The target was a carrier domain-containing protein from Pseudomonas, with the sequence MSTSLISRAELTELLSRLFPDLPAPLDPEATLHAQGINSMGIIVLITHLQNEFGIVFDPANFANLHALTLASLQPLCADRRQARPTSTGA

The starting design was an 86-residue minibinder with the sequence SEEEKKLMERIREAAKELEEKEEEGIAKEFLDHFLKLLKFFPEEARVHIMKSVLEDLEEAIKDKKKRKSFIKQTRHSRRELEKQQQ

Here is the predicted structure of the unmutated complex.
């Protein structure tokens, strides 16, 4: 089993698939929104992270979608299963 | 919740205004997609998402470039979501 973290390469590949019209590579320090990914695109990105990589996001992370950057999103992808699971989690 | 209902009404109104600036059917197209997306998120997150989306809609009403980008990205993201659900 690989780490729960999504690598930068994996995240970049996902972004290229989801947003093919954006200039690549995205600036990791600029917000996704400022680089052309609207709120609808951001929540689609989040659904793919959850479904394809098993990442679990705290609802508080959605407080300001317009503030998300690649740099801030990648550490959030390391914070899966904040509760210590006693179940299978599936 | 009452806040969700209020935000949803504002979103519906903004989507209708966007449609008046572009073409018939855009409001329904957007709202159908948005409602599907919200089902993937817990209630606590939905209010935050609605606020962010309303901001995007309000900017798309005011700015032609943002309006066209919003519509294009909405259609692409709907297609990607549909692929995920198959």
């Amino acid at each position: 089993m690989s780490t729960s973290l999504i690598s930068r390469a994996e995240l970049t590949e996902l972004l290229s698939r989801l947003f093919p019209d954006l200039p690549a590579p995205l600036d990791p320090e600029a917000t996704l929104h400022a680089q052309g990914i609207n709120s609808m695109g951001i929540i689609v990105l989040i659904t793919h992270l959850q479904n394809e990589f098993g990442i679990v996001f705290d609802p508080a992370n959605f407080a300001n979608l317009h503030a998300l950057t690649l740099a801030s999103l990648q550490p959030l992808c390391a914070d899966r299963r904040q509760a210590r699971p006693t179940s299978t989690g599936a | 919740s009452e806040e969700e209902k209020k935000l949803m009404e504002r979103i519906r109104e903004a989507a209708k205004e966007l449609e008046e600036k572009e073409e018939e059917g855009i409001a329904k197209e957007f709202l159908d997609h948005f409602l599907k997306l919200l089902k993937f998120f817990p209630e606590e997150a939905r209010v935050h998402i609605m606020k962010s989306v309303l901001e995007d809609l309000e900017e798309a009403i005011k700015d032609k470039k943002k309006r066209k980008s919003f519509i294009k990205q909405t259609r692409h993201s709907r297609r990607e979501l549909e692929k995920q659900q198959q």

The site was largely helical. Target residues M40, I43, V44 and F62 formed a hydrophobic patch, bordered by polar H33, N38, S39 and H66 in one region and T47, H48 and N51 in another. Binder helices 2 and 3 covered the patch, while helix 4 also reached target L18 to D21. All structures and binding outcomes described here were computed, and none was measured. Each step mutated the best design so far, called the parent, and was judged against it.

## Step 1

Together, F34->W, S52->W and D56->S were predicted to be severely damaging. On helix 3, D56 had hydrogen-bonded to target H33, S39 and H66, whereas serine bonded only to the backbone of target M40. W52 replaced backbone hydrogen bonds to target S39 and H66 with packing, and W34 stayed against target M40. The lost polar network was a plausible cause, although two bulky indoles may also have contributed. The starting design remained the parent.

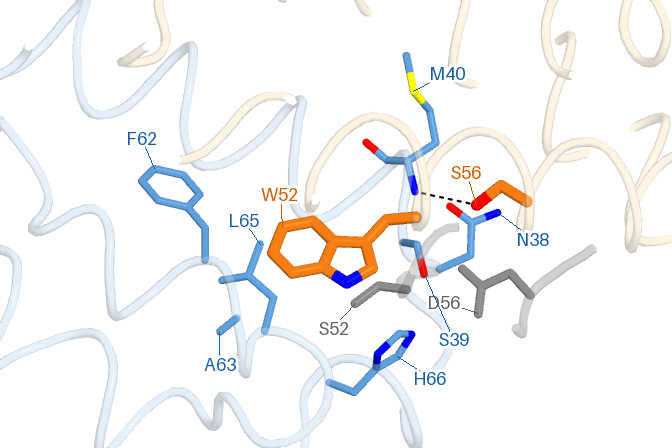
S52->W and D56->S near target S39, M40, L65 and H66, with old side chains in gray, new ones in orange and target residues in blue. Each close-up shows one of several predicted models, with close polar atoms joined by dashes; the text goes by what most predictions agree on, which may be fewer bonds.

## Step 2

The binder mutations H33->F, S52->A and Q84->M were predicted to be advantageous, and all three were carried forward. On helix 2, F33 offered target M40 a more hydrophobic partner than histidine. A52 kept its backbone bond to target S39 but lost that to H66. On helix 4, M84 lay against target T47, H48 and N51 without glutamine's hydrogen bonds, and binder F70 gained contact with target M40. Better burial of that methionine may have helped, but no mutation was isolated.

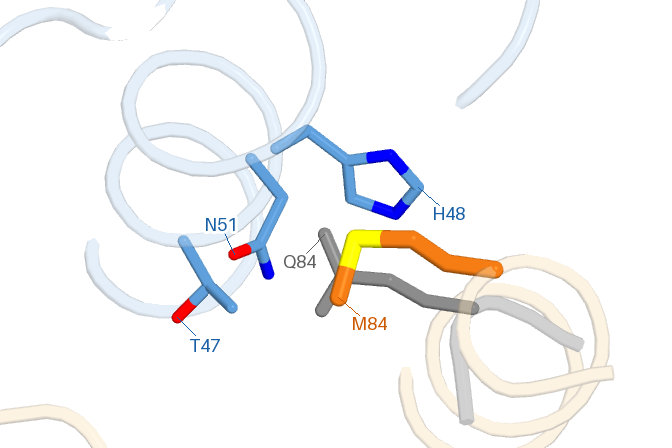
Q84->M beside target T47, H48 and N51.

## Step 3

Changing the binder by H48->F, K72->A and L81->Y was predicted to be tolerated, and the parent was retained. F48, on helix 3, met target F62 and A63 as histidine had. On helix 4, A72 gave up a salt bridge to target D21, while Y81 rested more fully on target T47. Either the salt bridge contributed little or the other mutations offset its loss.

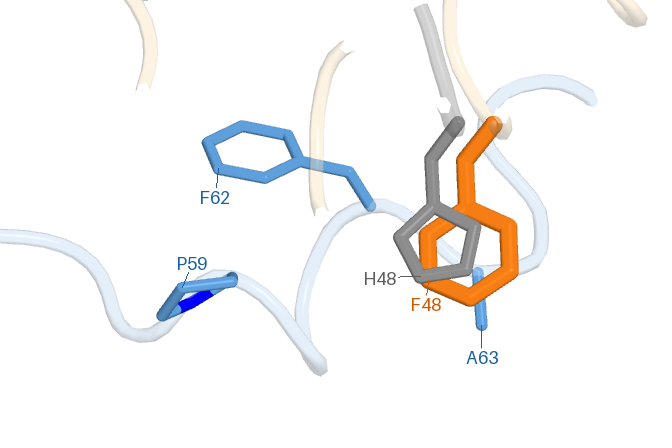
Binder H48->F with target P59, F62 and A63.

## Step 4

A45->V with A52->S was neutral in the predictions and was not kept. Valine on helix 3 touched the same target residues as alanine, P59 and F62. Restoring S52 recovered the backbone hydrogen bond to target H66 with no net benefit, suggesting that either small residue suited this position.

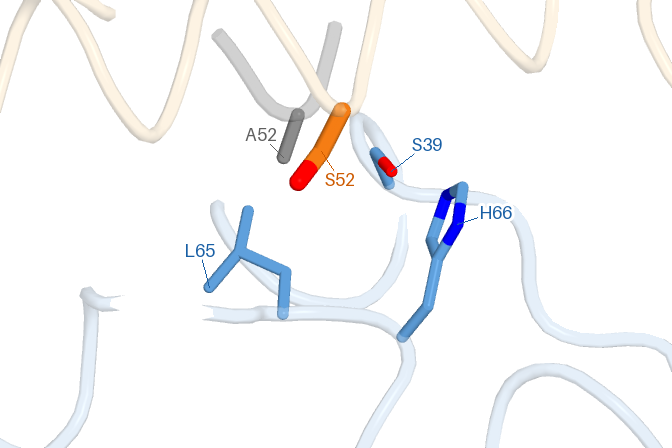
A52->S among target S39, L65 and H66.

## Step 5

Pairing F40->W with A52->S was predicted to be tolerated, leaving the parent in place. At the end of helix 2, the larger ring of W40 still met only target T47. S52 reproduced alanine's contacts with target S39 and L65, this time without the bond to H66.

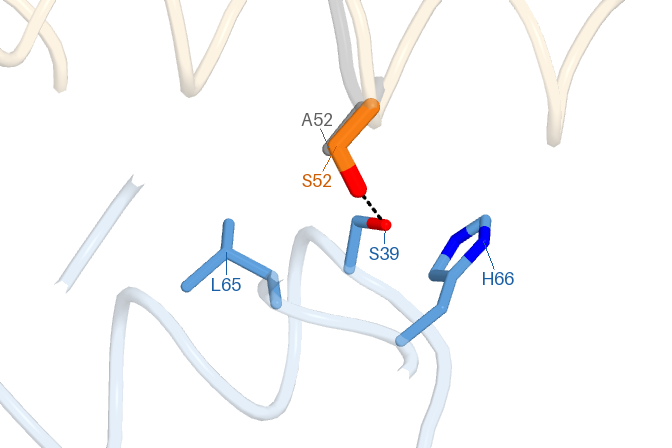
A52->S shown with target S39, L65 and H66.

## Step 6

Severe damage was predicted for D56->H with F70->R, and both were discarded. In the parent, D56 had bonded to target H33, S39 and H66, and F70 on helix 4 had covered target N38 and M40. The variant could not be placed reliably on the target, so its contacts were unknown. Removing the carboxylate and bringing a charge beside the methionine were both possible causes.

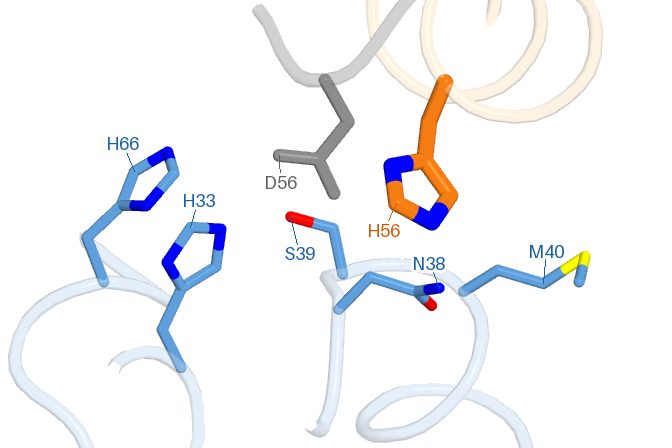
D56->H with target H33, N38, S39 and H66.

## Step 7

D56->Y and Q73->T were predicted to be damaging and were not adopted. Tyrosine exchanged the aspartate's network for a hydrogen bond and packing with target N38. On helix 4, the shorter T73 lost glutamine's bonds to the backbone of target G36 and N38, along with its contact with F19. Binder L37 and F70 also lost touch with target M40, so both polar and hydrophobic contacts suffered.

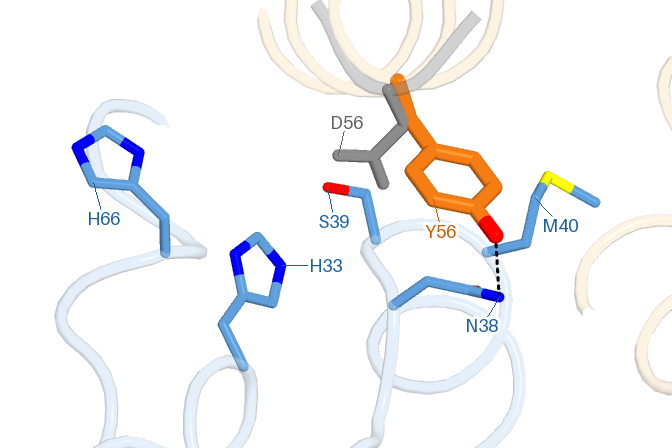
D56->Y near target H33, N38, S39 and H66.

## Step 8

The binder combination F40->G, H48->F and H76->R was predicted to be tolerated, and the parent stood. Glycine lost the ring's contact with target T47, while F48 extended to target P59. On helix 4, R76 stayed against target P20 but bonded to the backbone of target R17 instead of L18. The ring at binder position 40 appeared dispensable, at least in this combination.

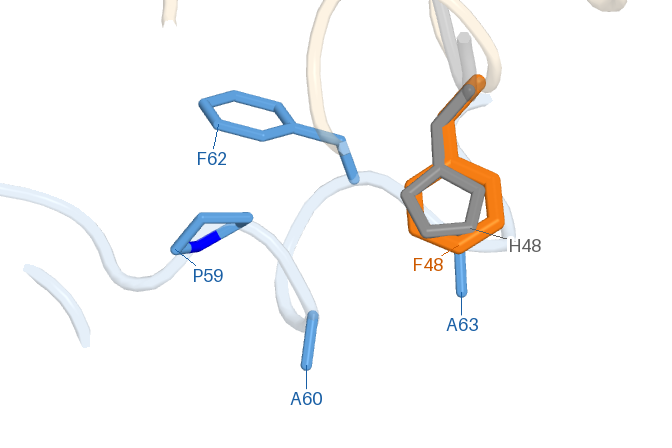
Binder H48->F beside target P59, A60, F62 and A63.

## Step 9

A variant carrying F40->W and D56->Y was predicted to be damaging and was dropped. W40 kept target T47 and added N51, whereas Y56 merely leaned on target N38, with none of the aspartate's hydrogen bonds. Because W40 had been tolerated in step 5, the tyrosine was the likelier cause. A large neutral ring probably could not stand in for a compact, charged acceptor.

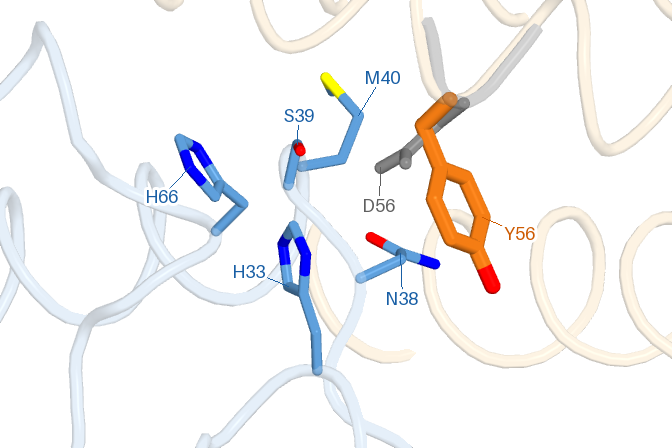
D56->Y with target H33, N38, S39, M40 and H66.

## Step 10

F34->W together with H76->R was predicted to be damaging, so neither was retained. W34, on helix 2, remained on target M40. R76 lost histidine's packing against target L18 but kept the bond to its backbone and added one to that of R17. These contacts did not clearly explain the outcome.

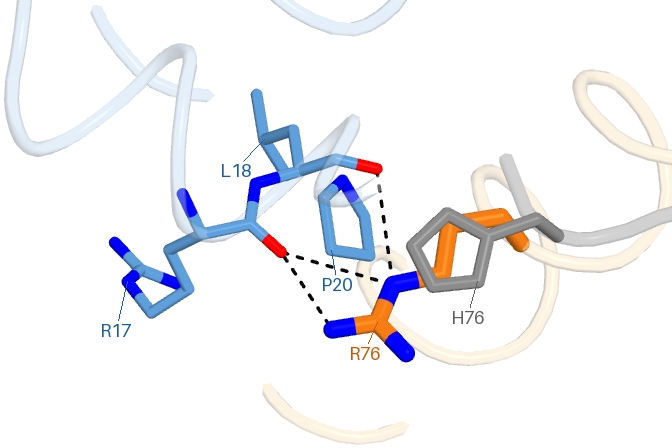
H76->R beside target R17, L18 and P20.

## Step 11

The predictions showed little net change for F34->T, F40->Y and P42->V, and the parent was kept. T34 only grazed target M40, Y40 preserved the contact with target T47, and V42, in the loop after helix 2, settled against target P59. Binder F70 left target M40, but it and binder T74 gained hydrogen bonds to target N38. These gains may have balanced the thinner cover over the methionine.

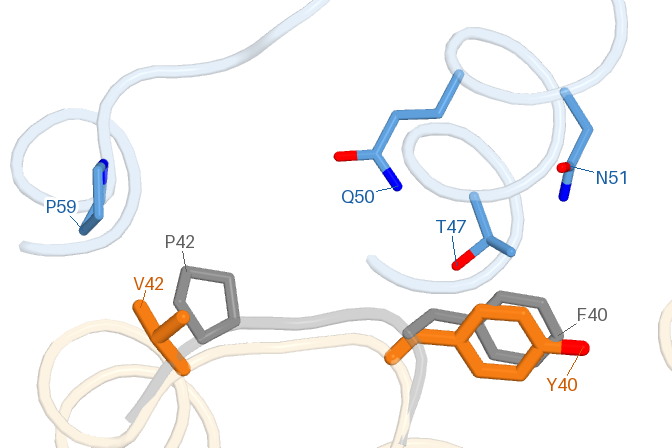
F40->Y and P42->V with target T47, Q50, N51 and P59.

## Step 12

L37->V, E44->V and Q73->Y were predicted to be damaging and were set aside. From helix 2, L37 had spanned target M40, I43 and V44, but the shorter valine scarcely reached I43. Y73 lay on target F19 and G36 without glutamine's bonds to the target backbone, while binder V44 kept the contact with target P59. Poorer packing over the hydrophobic patch was a reasonable explanation, though inseparable from the change at position 73.

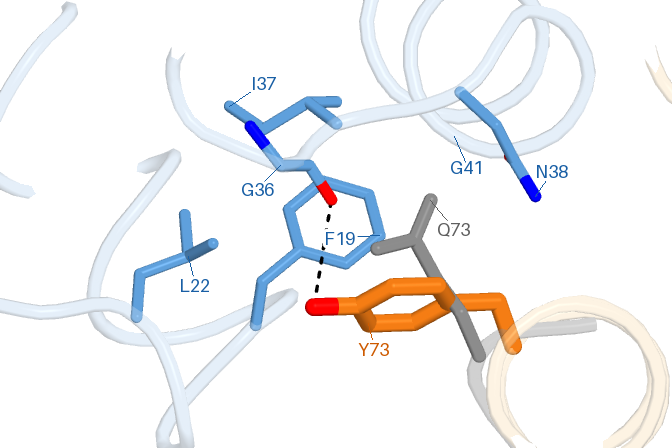
Q73->Y near target F19, G36 and N38.

## Step 13

F34->M with the reversion M84->Q was predicted to be tolerated and did not displace the parent. M34 maintained a hydrophobic contact with target M40. Q84 lost packing on target T47 but hydrogen-bonded to N51. This hinted that methionine at position 84 had not been essential to the gain in step 2.

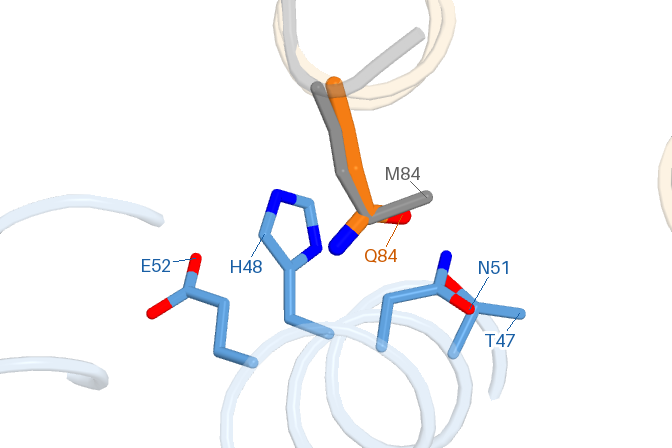
M84->Q with target T47, H48, N51 and E52.

## Step 14

E4->L and Q85->M were predicted to be advantageous, and the variant became the parent. Neither position 4 on helix 1 nor position 85 on helix 4 contacted the target consistently, before or after mutation. The contacts therefore offered no explanation, although an effect on the binder's own helices was conceivable.

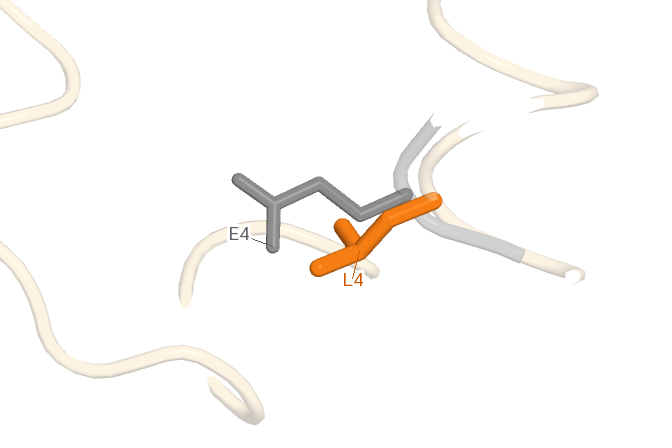
E4->L, with no target residue near enough to be drawn.

## Step 15

The set F34->L, P42->F and D56->K was predicted to be severely damaging and was rejected. L34 still met target M40, and F42 made no lasting contact. K56 rested on target H33 but lost all the aspartate's hydrogen bonds, while binder E55 parted from target H66 and binder A52 from target L65. Charge reversal at position 56 was the most plausible cause, consistent with every earlier replacement there.

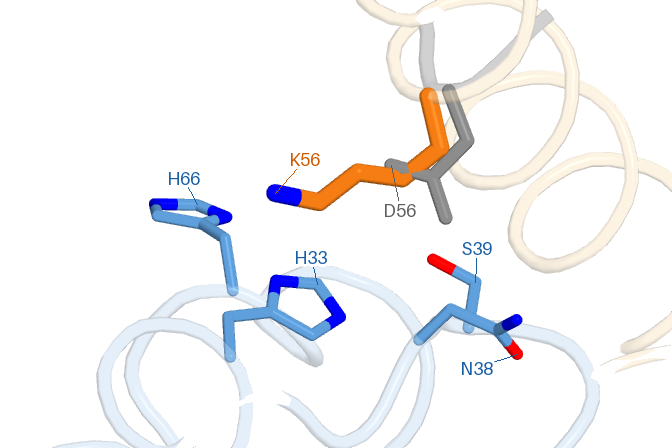
D56->K among target H33, N38, S39 and H66.

## Step 16

Damage was predicted for K64->E with H76->R, and the parent was unchanged. Position 64, on helix 4, had no persistent target contact with either charge. R76 stayed on target P20 but lost the bond to the backbone of L18. That loss was an incomplete explanation, since it had been tolerated in step 8.

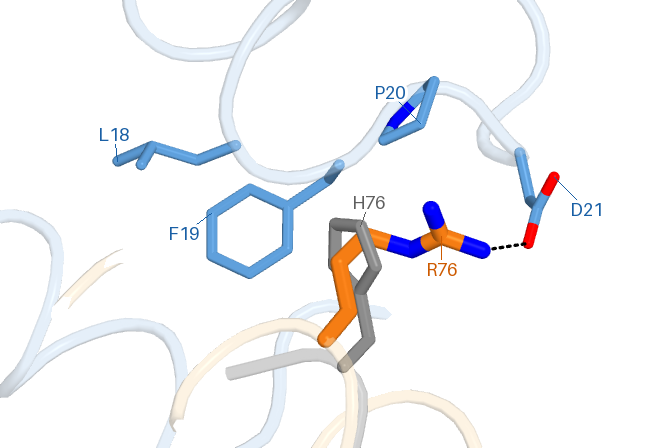
H76->R with target L18, F19, P20 and D21.

## Step 17

Combining R12->E with H76->R was predicted to be damaging, and neither was carried forward. Position 12, on helix 1, remained without a regular target partner. R76 again lost the bond to target L18, now forming a salt bridge with D21, while binder Q73 left target F19 and gained a bond to N38. Arginine's recurrence in damaging variants suggested that histidine fitted better, but it was never tested alone, and the accompanying charge reversals may have mattered.

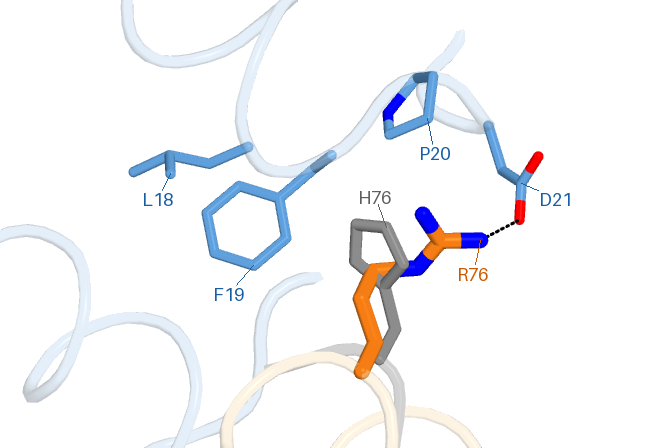
H76->R near target L18, P20 and D21.

## The resulting design

The best design came from step 14 and was predicted to be far better than the start. This binder carried H33->F, S52->A, Q84->M, E4->L and Q85->M, giving the sequence SEELKKLMERIREAAKELEEKEEEGIAKEFLDFFLKLLKFFPEEARVHIMKAVLEDLEEAIKDKKKRKSFIKQTRHSRRELEKMMQ

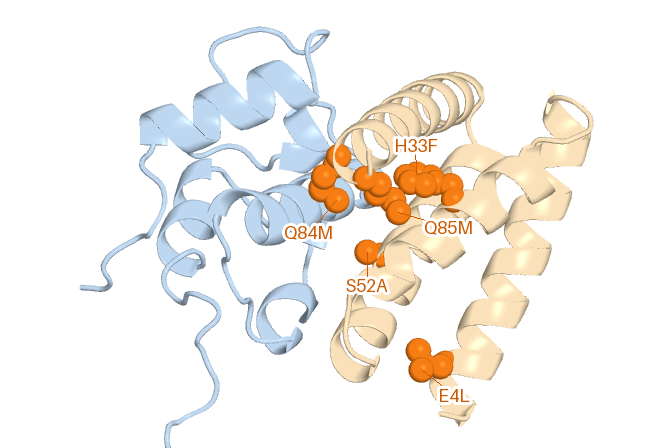
The whole final complex, with the target in pale blue, the binder in pale orange and side chains that differ from the start as orange spheres.

The predictions favored hydrophobic cover over the target's central patch, next to a compact acidic anchor. Binder F30, F33, F34, L37, V53 and F70 surrounded target M40, while binder L37, F41 and I49 covered target I43. Binder D56 supplied the anchor through target H33, S39 and H66. It was the clearest preference, since every variant with serine, histidine, tyrosine or lysine there fared worse, although each carried other mutations.

More tentatively, the predictions favored a binder with alanine or serine at 52, leucine at 37, glutamine at 73 and histidine at 76. Binder positions 40, 45, 48, 72 and 84 accepted other side chains, and position 34 accepted methionine or threonine in the combinations tried. The predictions argued most strongly against replacing D56, and less firmly against tryptophan at 34 or 52, a shorter side chain at 37 and arginine at 76.